# Covering a mixed helical surface on a Loa loa DB domain protein

A surface that mixes oily and charged side chains sets a binder two tasks. It must shield the nonpolar groups from water, and it must leave nearby polar groups either solvated or paired. The target here, a protein from Loa loa containing a DB domain of unknown function, presented such a surface, built largely from helices. All structures were predictions, and every judgment about binding came from scoring their interfaces, with nothing measured.

Target sequence, possibly one domain of the protein: MLVVPGLSIHPLSQFFSVCGTVDAEFAPCVQKEIADQIFYDCCKLYIKPECHELCRYETNRDMAQLLLLEIFHTKKCSLDNVPAVLYCASQNRDNRLCCRQFGLTSGKLGVRREFLRMCDPFHFYIPMLRDYDFVCLSNWNIIMYCHHGGLMY

Starting binder, a 69-residue minibinder: SKLSSNLSKDEALEAFAEILSHLKKFFPSRRSDIDDDDDDLEDLEREYQDILELLKDWKKTVLKVFARQ

Predicted structure:
């Protein structure tokens, strides 16, 4: 029942404007400001305050890569907290289809496996990310885009 | 001018050097844990090279940001 009389949205446009799907390139259903608040509220419950700067859907590649590098350099947020951040970002949803579509699985075998687990943290235990595994976080923008696009009202 | 990050260019270069140092220490340790299976060793070496390429790309992106300043 996708037609609602009296709305400015014409009946067929509802079928063609579905958010969060492959056809919409996973465009988010939840507005960025609301999504960030949901993410941040989860982080306040489960994650130390020094890690809360990670708790927004940063989708700009340059900014995401600087953010992760700053986290590593300052040591204020231990990388042991990253699995919890990913859990809050995902809101218990499996976003591997989105991550696969945006290329997290292309190329390198070992890196591909780590990327996919970051897109479904509810079903995969993400091991400690202190050493070489955290280089996979350089694609944080894609991971955050896909978790944002997976949110539902 | 200090927007989403307060990291200086020199601090960024120090961070990349530290990350590379961790990689160089970690991979010999993993190599010594693998039996004499040549396929497992080849896979590990390929993974290491892939991770080094990701790190180089990360560094390139960050340095481009500083060059725009």
């Amino acid at each position: 029942m996708l037609v609602v009389p009296g709305l400015s949205i014409h009946p067929l446009s509802q079928f063609f404007s579905v958010c969060g799907t492959v056809d919409a390139e996973f465009a988010p259903c939840v507005q960025k400001e609301i999504a960030d608040q949901i993410f941040y509220d989860c982080c306040k419950l489960y994650i130390k305050p020094e890690c809360h700067e990670l708790c927004r859907y940063e989708t700009n590649r340059d900014m995401a890569q600087l953010l992760l590098l700053e986290i590593f350099h300052t040591k204020k947020c231990s990388l042991d907290n990253v699995p919890a951040v990913l859990y809050c970002a995902s809101q218990n949803r499996d976003n591997r289809l989105c991550c696969r579509q945006f290329g997290l699985t292309s190329g390198k075998l070992g890196v591909r496996r780590e990327f996919l687990r970051m897109c479904d943290p509810f079903h995969f235990y993400i091991p400690m990310l202190r050493d070489y595994d955290f280089v996979c976080l350089s694609n944080w923008n894609i991971i955050m885009y896909c978790h944002h696009g997976g949110l539902m009202y | 001018s200090k927007l989403s990050s307060n990291l200086s260019k020199d601090e960024a270069l120090e961070a990349f050097a530290e990350i590379l140092s961790h990689l160089k220490k970690f991979f010999p340790s993993r190599r010594s844990d693998i039996d004499d299976d040549d396929d497992d060793l080849e896979d590990l070496e390929r993974e290491y090279q892939d991770i080094l390429e990701l790190l180089k790309d990360w560094k390139k992106t960050v340095l481009k940001v500083f060059a725009r300043q």

The binder met the target through an N-terminal loop and two helices. Its first helix lay against target Leu69, Phe72, His73 and Tyr132, while its second ran from target Tyr132 and Val135 to Gln65 and Asp62, with binder Trp58 in the middle. Each design was compared with the parent, the best design up to that point.

## The second helix and the N-terminal loop

Design 1 combined Ser1Asn, Asp50Glu and Val65Ile, and it was predicted to be neutral. Binder position 1 had no lasting contact in either form. On the second helix, Glu50 reached target Leu109 and Gly110, where the shorter aspartate had only grazed Leu109. Ile65 kept the valine's contact with target Asp62 and added Leu66, but binder Phe66 lost its own contact with that leucine. The parent was retained.

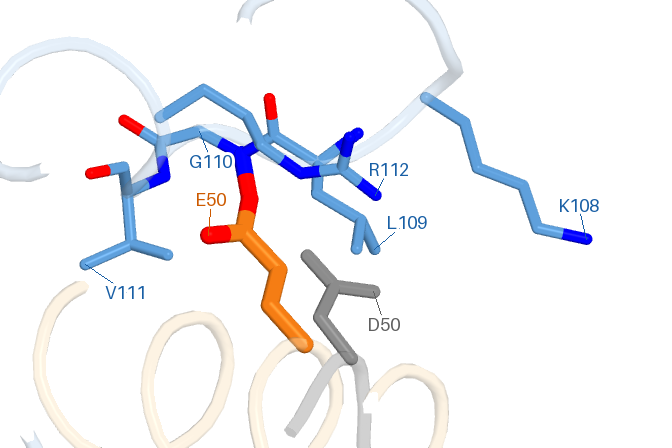
Asp50Glu is shown beside target Leu109, Gly110 and Arg112, with the old side chain gray, the new one orange and target residues blue. Here and below, any dashes link polar atoms that lie close in one sampled model; the text counts only contacts that most of the models share.

Design 2 carried Leu3Ile, Phe27Asn and Val65Ile, and it ranked better. In the N-terminal loop, Ile3 met target Met63, whereas the leucine had found no regular partner. Asn27 gave up the phenylalanine's contact with target Tyr132, Ile65 again spanned Asp62 and Leu66, and binder Leu55 came against target Val135. Added nonpolar contact may have helped, but no edit could be credited separately. All three were carried forward in the new parent.

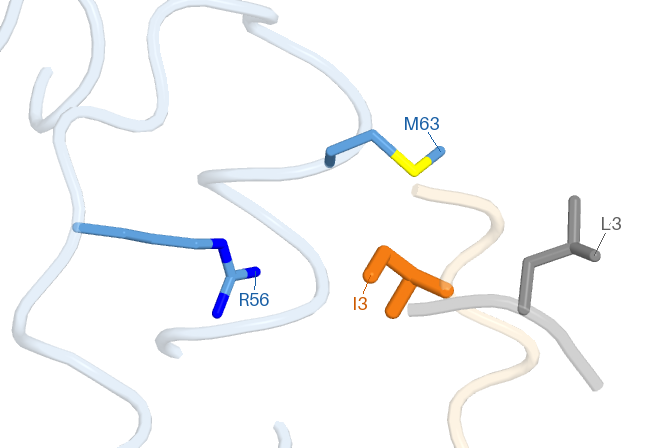
Leu3Ile is shown with target Arg56 and Met63.

## The face around target Leu69 and the patch around Val135

With Ser5Lys, Ala12Tyr and Ala15Leu, design 3 scored far below the parent. The model could not place this binder reliably, so its new contacts were unknown. In the parent, Ser5 had brushed target Glu70, and both alanines of the first helix had faced Leu69, Ala12 only marginally. Larger side chains might have crowded this close approach, although the loop lysine could also have contributed.

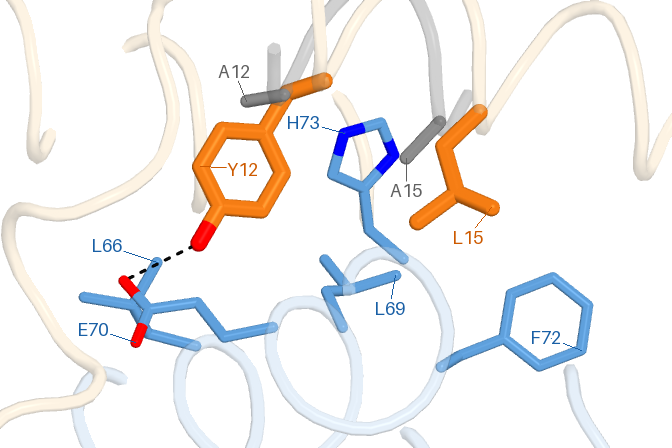
Ala15Leu and Ala12Tyr are shown with target Leu69, Phe72 and His73.

Design 4 made the single edit Leu54Met and ranked level with the parent. The leucine, on the second helix, had only skimmed target Val135, Cys136 and Asn139. The longer, more flexible methionine settled against Phe115, Val135 and Cys136. Those partners suited a nonpolar chain, yet the fuller contact brought no predicted benefit, and the edit was not kept.

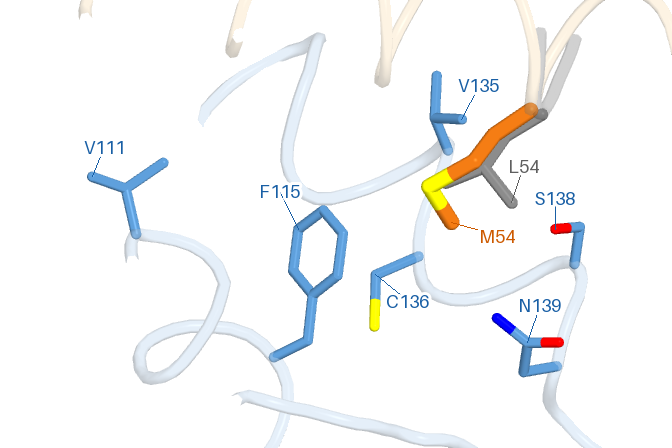
Leu54Met is shown with target Phe115, Val135, Cys136 and Asn139.

Design 5 introduced Leu7Phe, and predicted affinity held steady. From the N-terminal loop, the ring covered the same target residues as the leucine had: Leu69, Glu70 and His73. Binder Leu54 also drew closer to target Val135. Position 7 apparently had room for an aromatic group but no particular need of one, and leucine stayed.

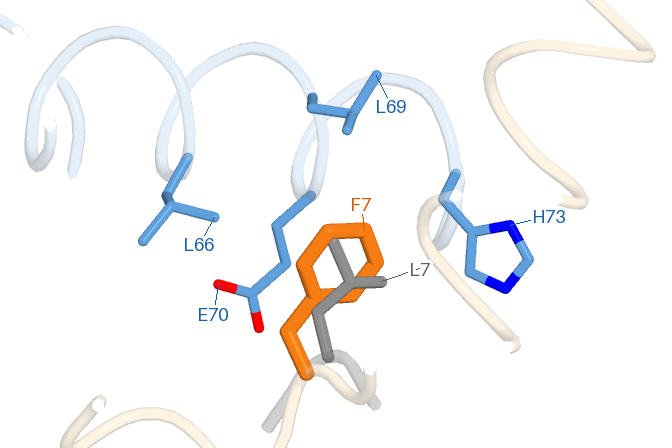
Leu7Phe is shown with target Leu69, Glu70 and His73.

In design 6, the edit was Phe16Leu, and predicted affinity fell sharply. Leucine still reached target Leu69 from the first helix, as phenylalanine had, but other contacts suffered. Binder Ala15 lost Leu69, binder Leu55 lost target Val135, and binder Trp58 lost its hydrogen bond to the backbone of target Gln65. Because these losses involved both helices, the ring probably helped hold them in position, a job for which leucine may have been too small.

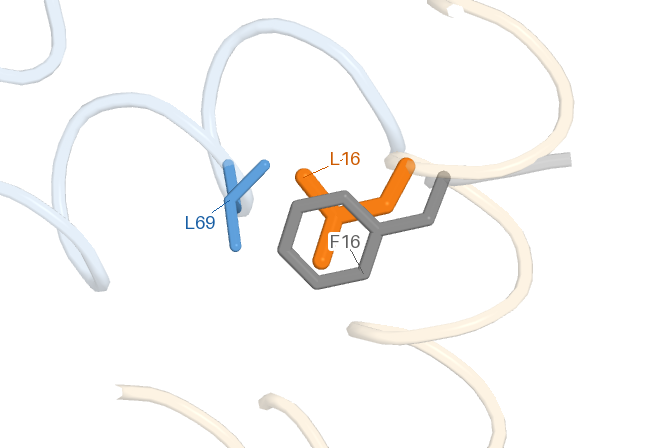
Phe16Leu is shown with target Leu69.

## The second helix and target Arg61, Asp62 and Gln65

Design 7 brought together Asp43Ile, Asp50Trp and Arg68Tyr, and it was inferior by the score. Binder position 43 made no consistent contact before or after. Trp50 spread across target Leu109, Val111 and Phe115, whereas the aspartate had only approached Lys108. Near the C-terminus, Tyr68 found no partner in place of the arginine's salt bridge to target Asp62, and binder Val62 lost target Leu66. Losing the charge pair may have outweighed the new hydrophobic contact, though the edits were not tested apart.

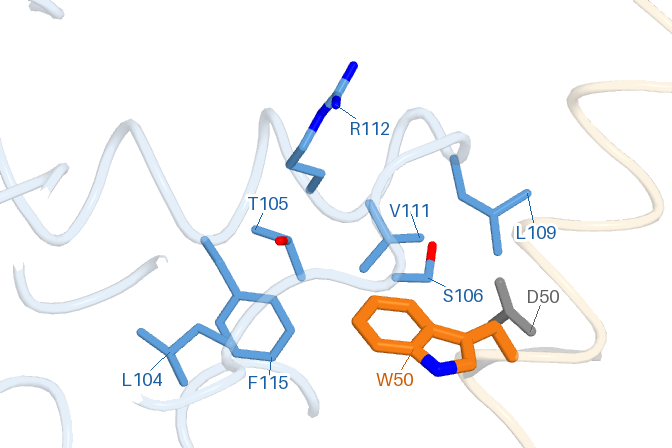
Asp50Trp is shown with target Leu109, Val111 and Phe115.

Design 8 changed only one residue, Thr61Asn, and scored above the parent. The threonine, on the second helix, had hydrogen-bonded to target Arg61 and rested against Gln65. Asparagine instead lay against Arg61 and hydrogen-bonded to both Asp62 and Gln65, while binder Leu54 gained contact with target Val135. An amide offers a donor and an acceptor on separate atoms, which plausibly fitted this polar cluster better than a short hydroxyl side chain. This design became the parent.

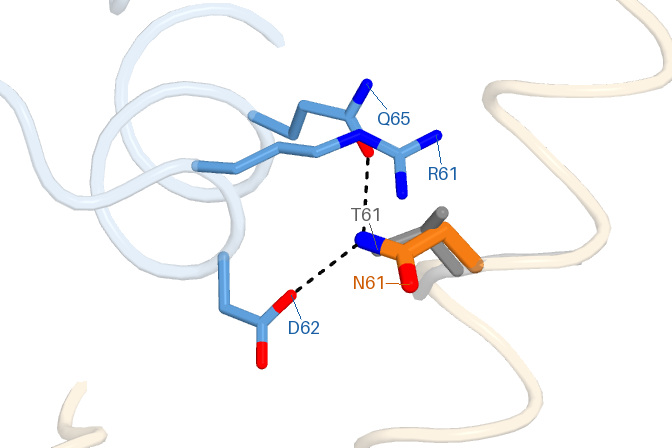
Thr61Asn is shown with target Arg61, Asp62 and Gln65.

## The Tyr132 side and the loop beside target Glu70

Design 9, with His22Arg, Asp50Glu and Ile51Leu, was predicted to be strongly deleterious. No dependable bound arrangement emerged. In the parent, His22 of the first helix had lightly touched target Phe72 and Asp131, Asp50 had been at the fringe of Lys108 and Leu109, and Ile51 had lain against Tyr132 and Val135. An arginine near Asp131 might look attractive on charge alone, but without a trustworthy structure the loss could not be explained.

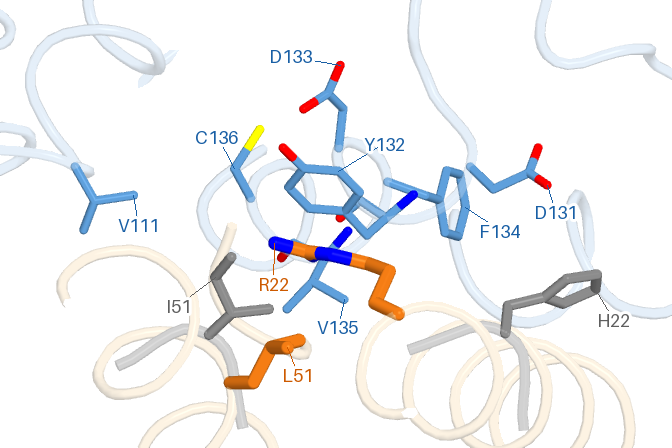
His22Arg and Ile51Leu are shown near target Asp131, Tyr132 and Val135, with the variant laid onto the parent's pose.

Design 10 carried Ser5Val and ranked neither better nor worse. The loop serine had touched target Leu66, and the more hydrophobic valine extended this to Leu67 and Glu70. The backbone of binder Asn6 also hydrogen-bonded to Glu70, and binder Phe26 reached target Asp131. Valine was a reasonable match for the leucines, but the added contacts did not register in the ranking, so serine remained.

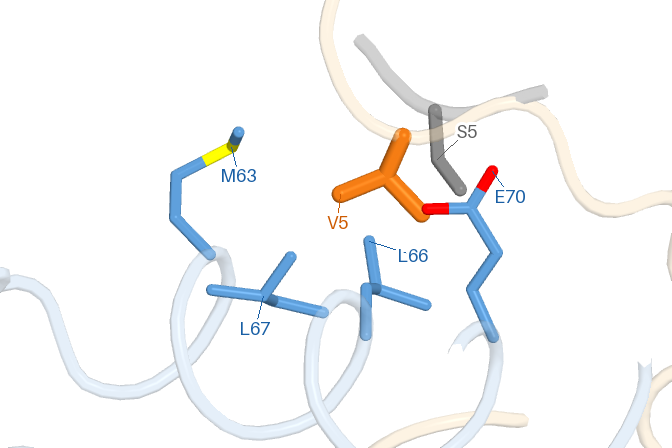
Ser5Val is shown with target Leu66, Leu67 and Glu70.

For design 11, the edits were Ser5Thr, Arg46Glu and Ile51Leu, and the score was essentially unchanged. Thr5 kept the contact with target Leu66, and Glu46 grazed Leu109 where arginine had lacked a partner. Leu51 retained Tyr132 but traded Val135 for Val111 and Phe115. Elsewhere, binder Asp50 formed a salt bridge with target Arg112, Asn6 hydrogen-bonded to target Glu70, and Phe26 met target Asp131. Binder Leu23 and Trp58, however, lost target Val135 and Phe134, respectively. Gains and losses may have offset each other, and the parent stood.

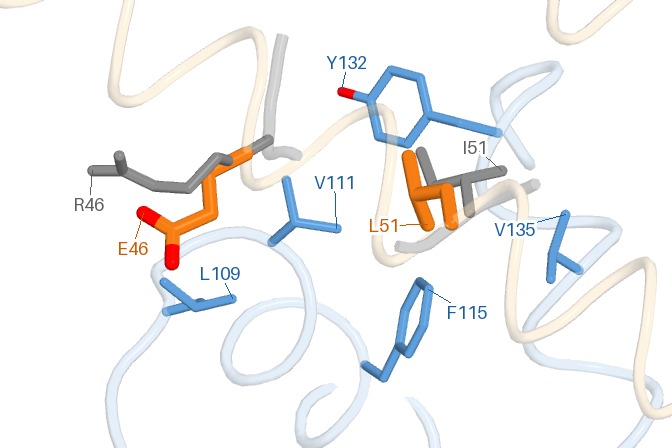
Ile51Leu and Arg46Glu are shown with target Leu109, Val111, Phe115, Tyr132 and Val135.

Design 12 applied Leu54Met to the parent containing Asn61, and the edit was predicted to be neutral. Here the leucine already lay against target Phe115 and Val135. Methionine preserved both contacts and reached Arg112 as well. With the same outcome on two parents, either nonpolar side chain seemed adequate, and leucine was retained.

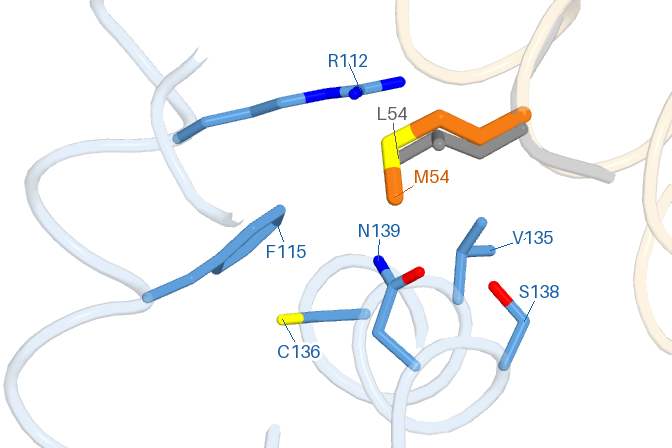
Leu54Met is shown with target Arg112, Phe115 and Val135.

Design 13 isolated Ser5Thr and scored on a par with the parent. Threonine touched target Leu66 just as serine had, and binder Asn6 gained a hydrogen bond to target Glu70. Serine, threonine and valine thus performed alike, suggesting that this loop position accepted small side chains with or without a hydroxyl. The edit was not carried forward.

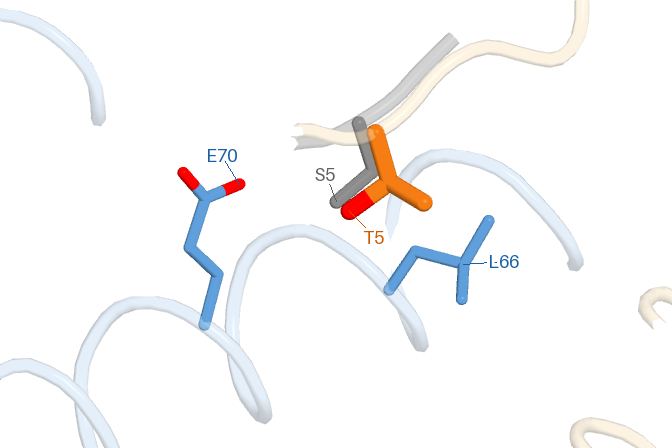
Ser5Thr is shown with target Leu66 and Glu70.

In design 14, Ile51Leu stood alone, and predicted affinity neither rose nor fell appreciably. Leucine kept target Tyr132 but lost the isoleucine's contact with Val135. Binder Trp58 lost target Phe134, while Asn6 gained a hydrogen bond to target Glu70. The parent stayed. Since Leu51 was tolerated here and Glu50 had been tolerated in design 1, suspicion for design 9 fell on His22Arg or on the combination.

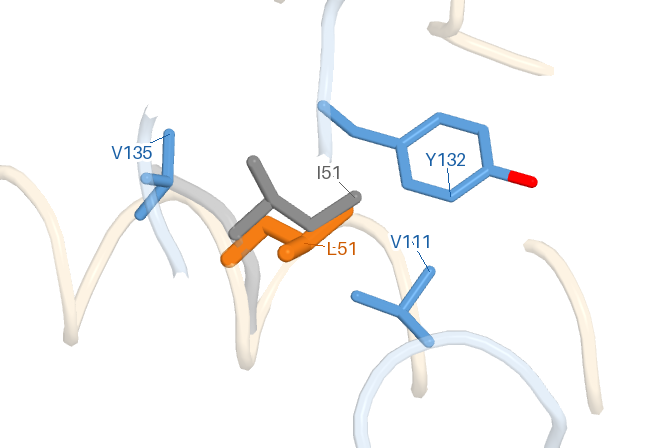
Ile51Leu is shown with target Val111, Tyr132 and Val135.

## The aromatic residues around target Phe72 and His73

Design 15 joined Asn6Lys, Ile19Trp and Glu47Tyr, and it ranked worse. Lys6 lay against target Glu70, which asparagine had only brushed, but also came near the like charge of target Lys76. On the first helix, Trp19 added Leu69 to the isoleucine's partners, Phe72 and Phe134. Tyr47, replacing a glutamate with no stable contact, met target Arg112, Phe115 and Tyr132 and hydrogen-bonded to Asp133.

Binder Trp58 also gained target Leu137, but binder Glu11, Leu23 and Leu54 lost target His73, Val135 and Phe115, respectively. The bulky rings may have displaced existing contacts, and charge repulsion may have added to the cost, though no single edit could be blamed.

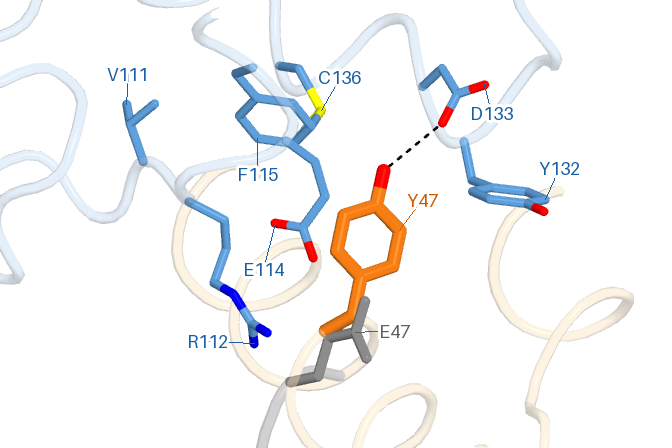
Glu47Tyr is shown with target Arg112, Phe115, Tyr132 and Asp133.

Design 16 made the edit Leu7Ile and ranked about the same as the parent. Isoleucine covered target Leu69, Glu70 and His73, as leucine had. Binder Phe66 regained target Leu66, while binder Ala15 lost target His73. As with phenylalanine earlier, the exact shape of this hydrophobic loop residue seemed to matter little, and the edit was not adopted.

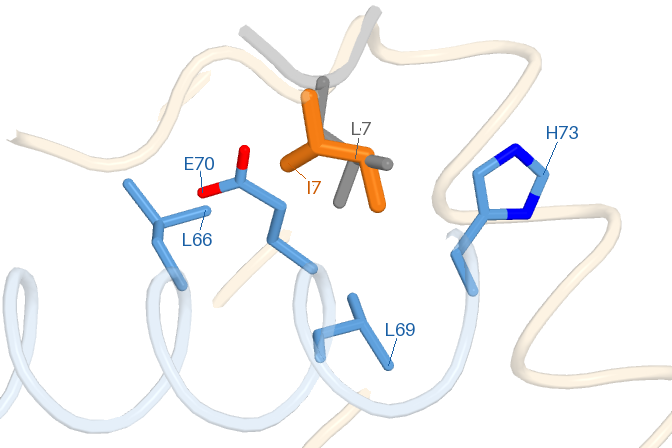
Leu7Ile is shown with target Leu69, Glu70 and His73.

## What the target asked of a binder

The best design overall was design 8, which carried Leu3Ile, Phe27Asn, Thr61Asn and Val65Ile. It ranked better than the start, and its interface was predicted with confidence.

Final binder sequence: SKISSNLSKDEALEAFAEILSHLKKFNPSRRSDIDDDDDDLEDLEREYQDILELLKDWKKNVLKIFARQ

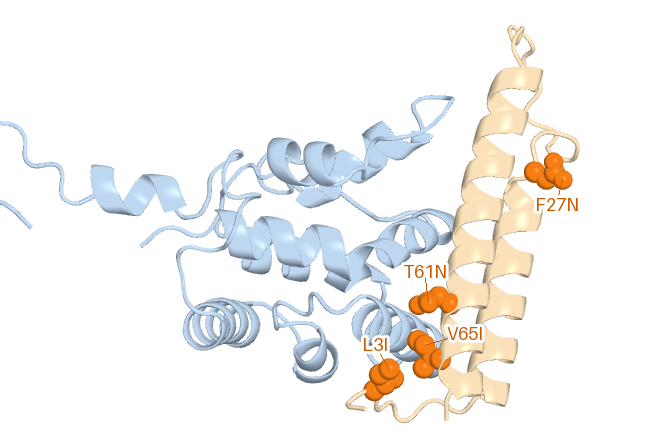
The whole final complex is shown with the target pale blue, the binder pale orange and the side chains that differ from the start as orange spheres.

The predictions favored a hydrophobic center with matched polar groups at its edges. Binder Trp58, which was never edited, contacted target Leu68, Leu69, Phe134 and Val135 and hydrogen-bonded to the Gln65 backbone. Binder position 16 preferred the bulk of phenylalanine to leucine against target Leu69. Around them, binder Ile19, Leu23, Phe26 and Leu55 supplied nonpolar cover for target Phe72, Tyr132, Phe134 and Val135, while binder Val62 and Ile65 covered target Leu66. Binder positions 7, 51 and 54 accepted each hydrophobic alternative tried singly, and position 5 accepted small residues.

At the polar edges, the clearest preference was for asparagine at binder position 61, hydrogen-bonding to target Asp62 and Gln65. The best design also kept salt bridges from binder Arg68 to target Asp62 and from binder Glu18 to target Lys75.

Above all, the predictions argued against shrinking binder Phe16 to leucine. More tentatively, because the edits came in groups, they disfavored enlarging binder Ala12, Ala15 or Ile19, removing Arg68, and placing long cationic side chains at binder positions 5, 6 or 22. Extra peripheral contacts often left predicted affinity unchanged and were a poor reason to disturb the center.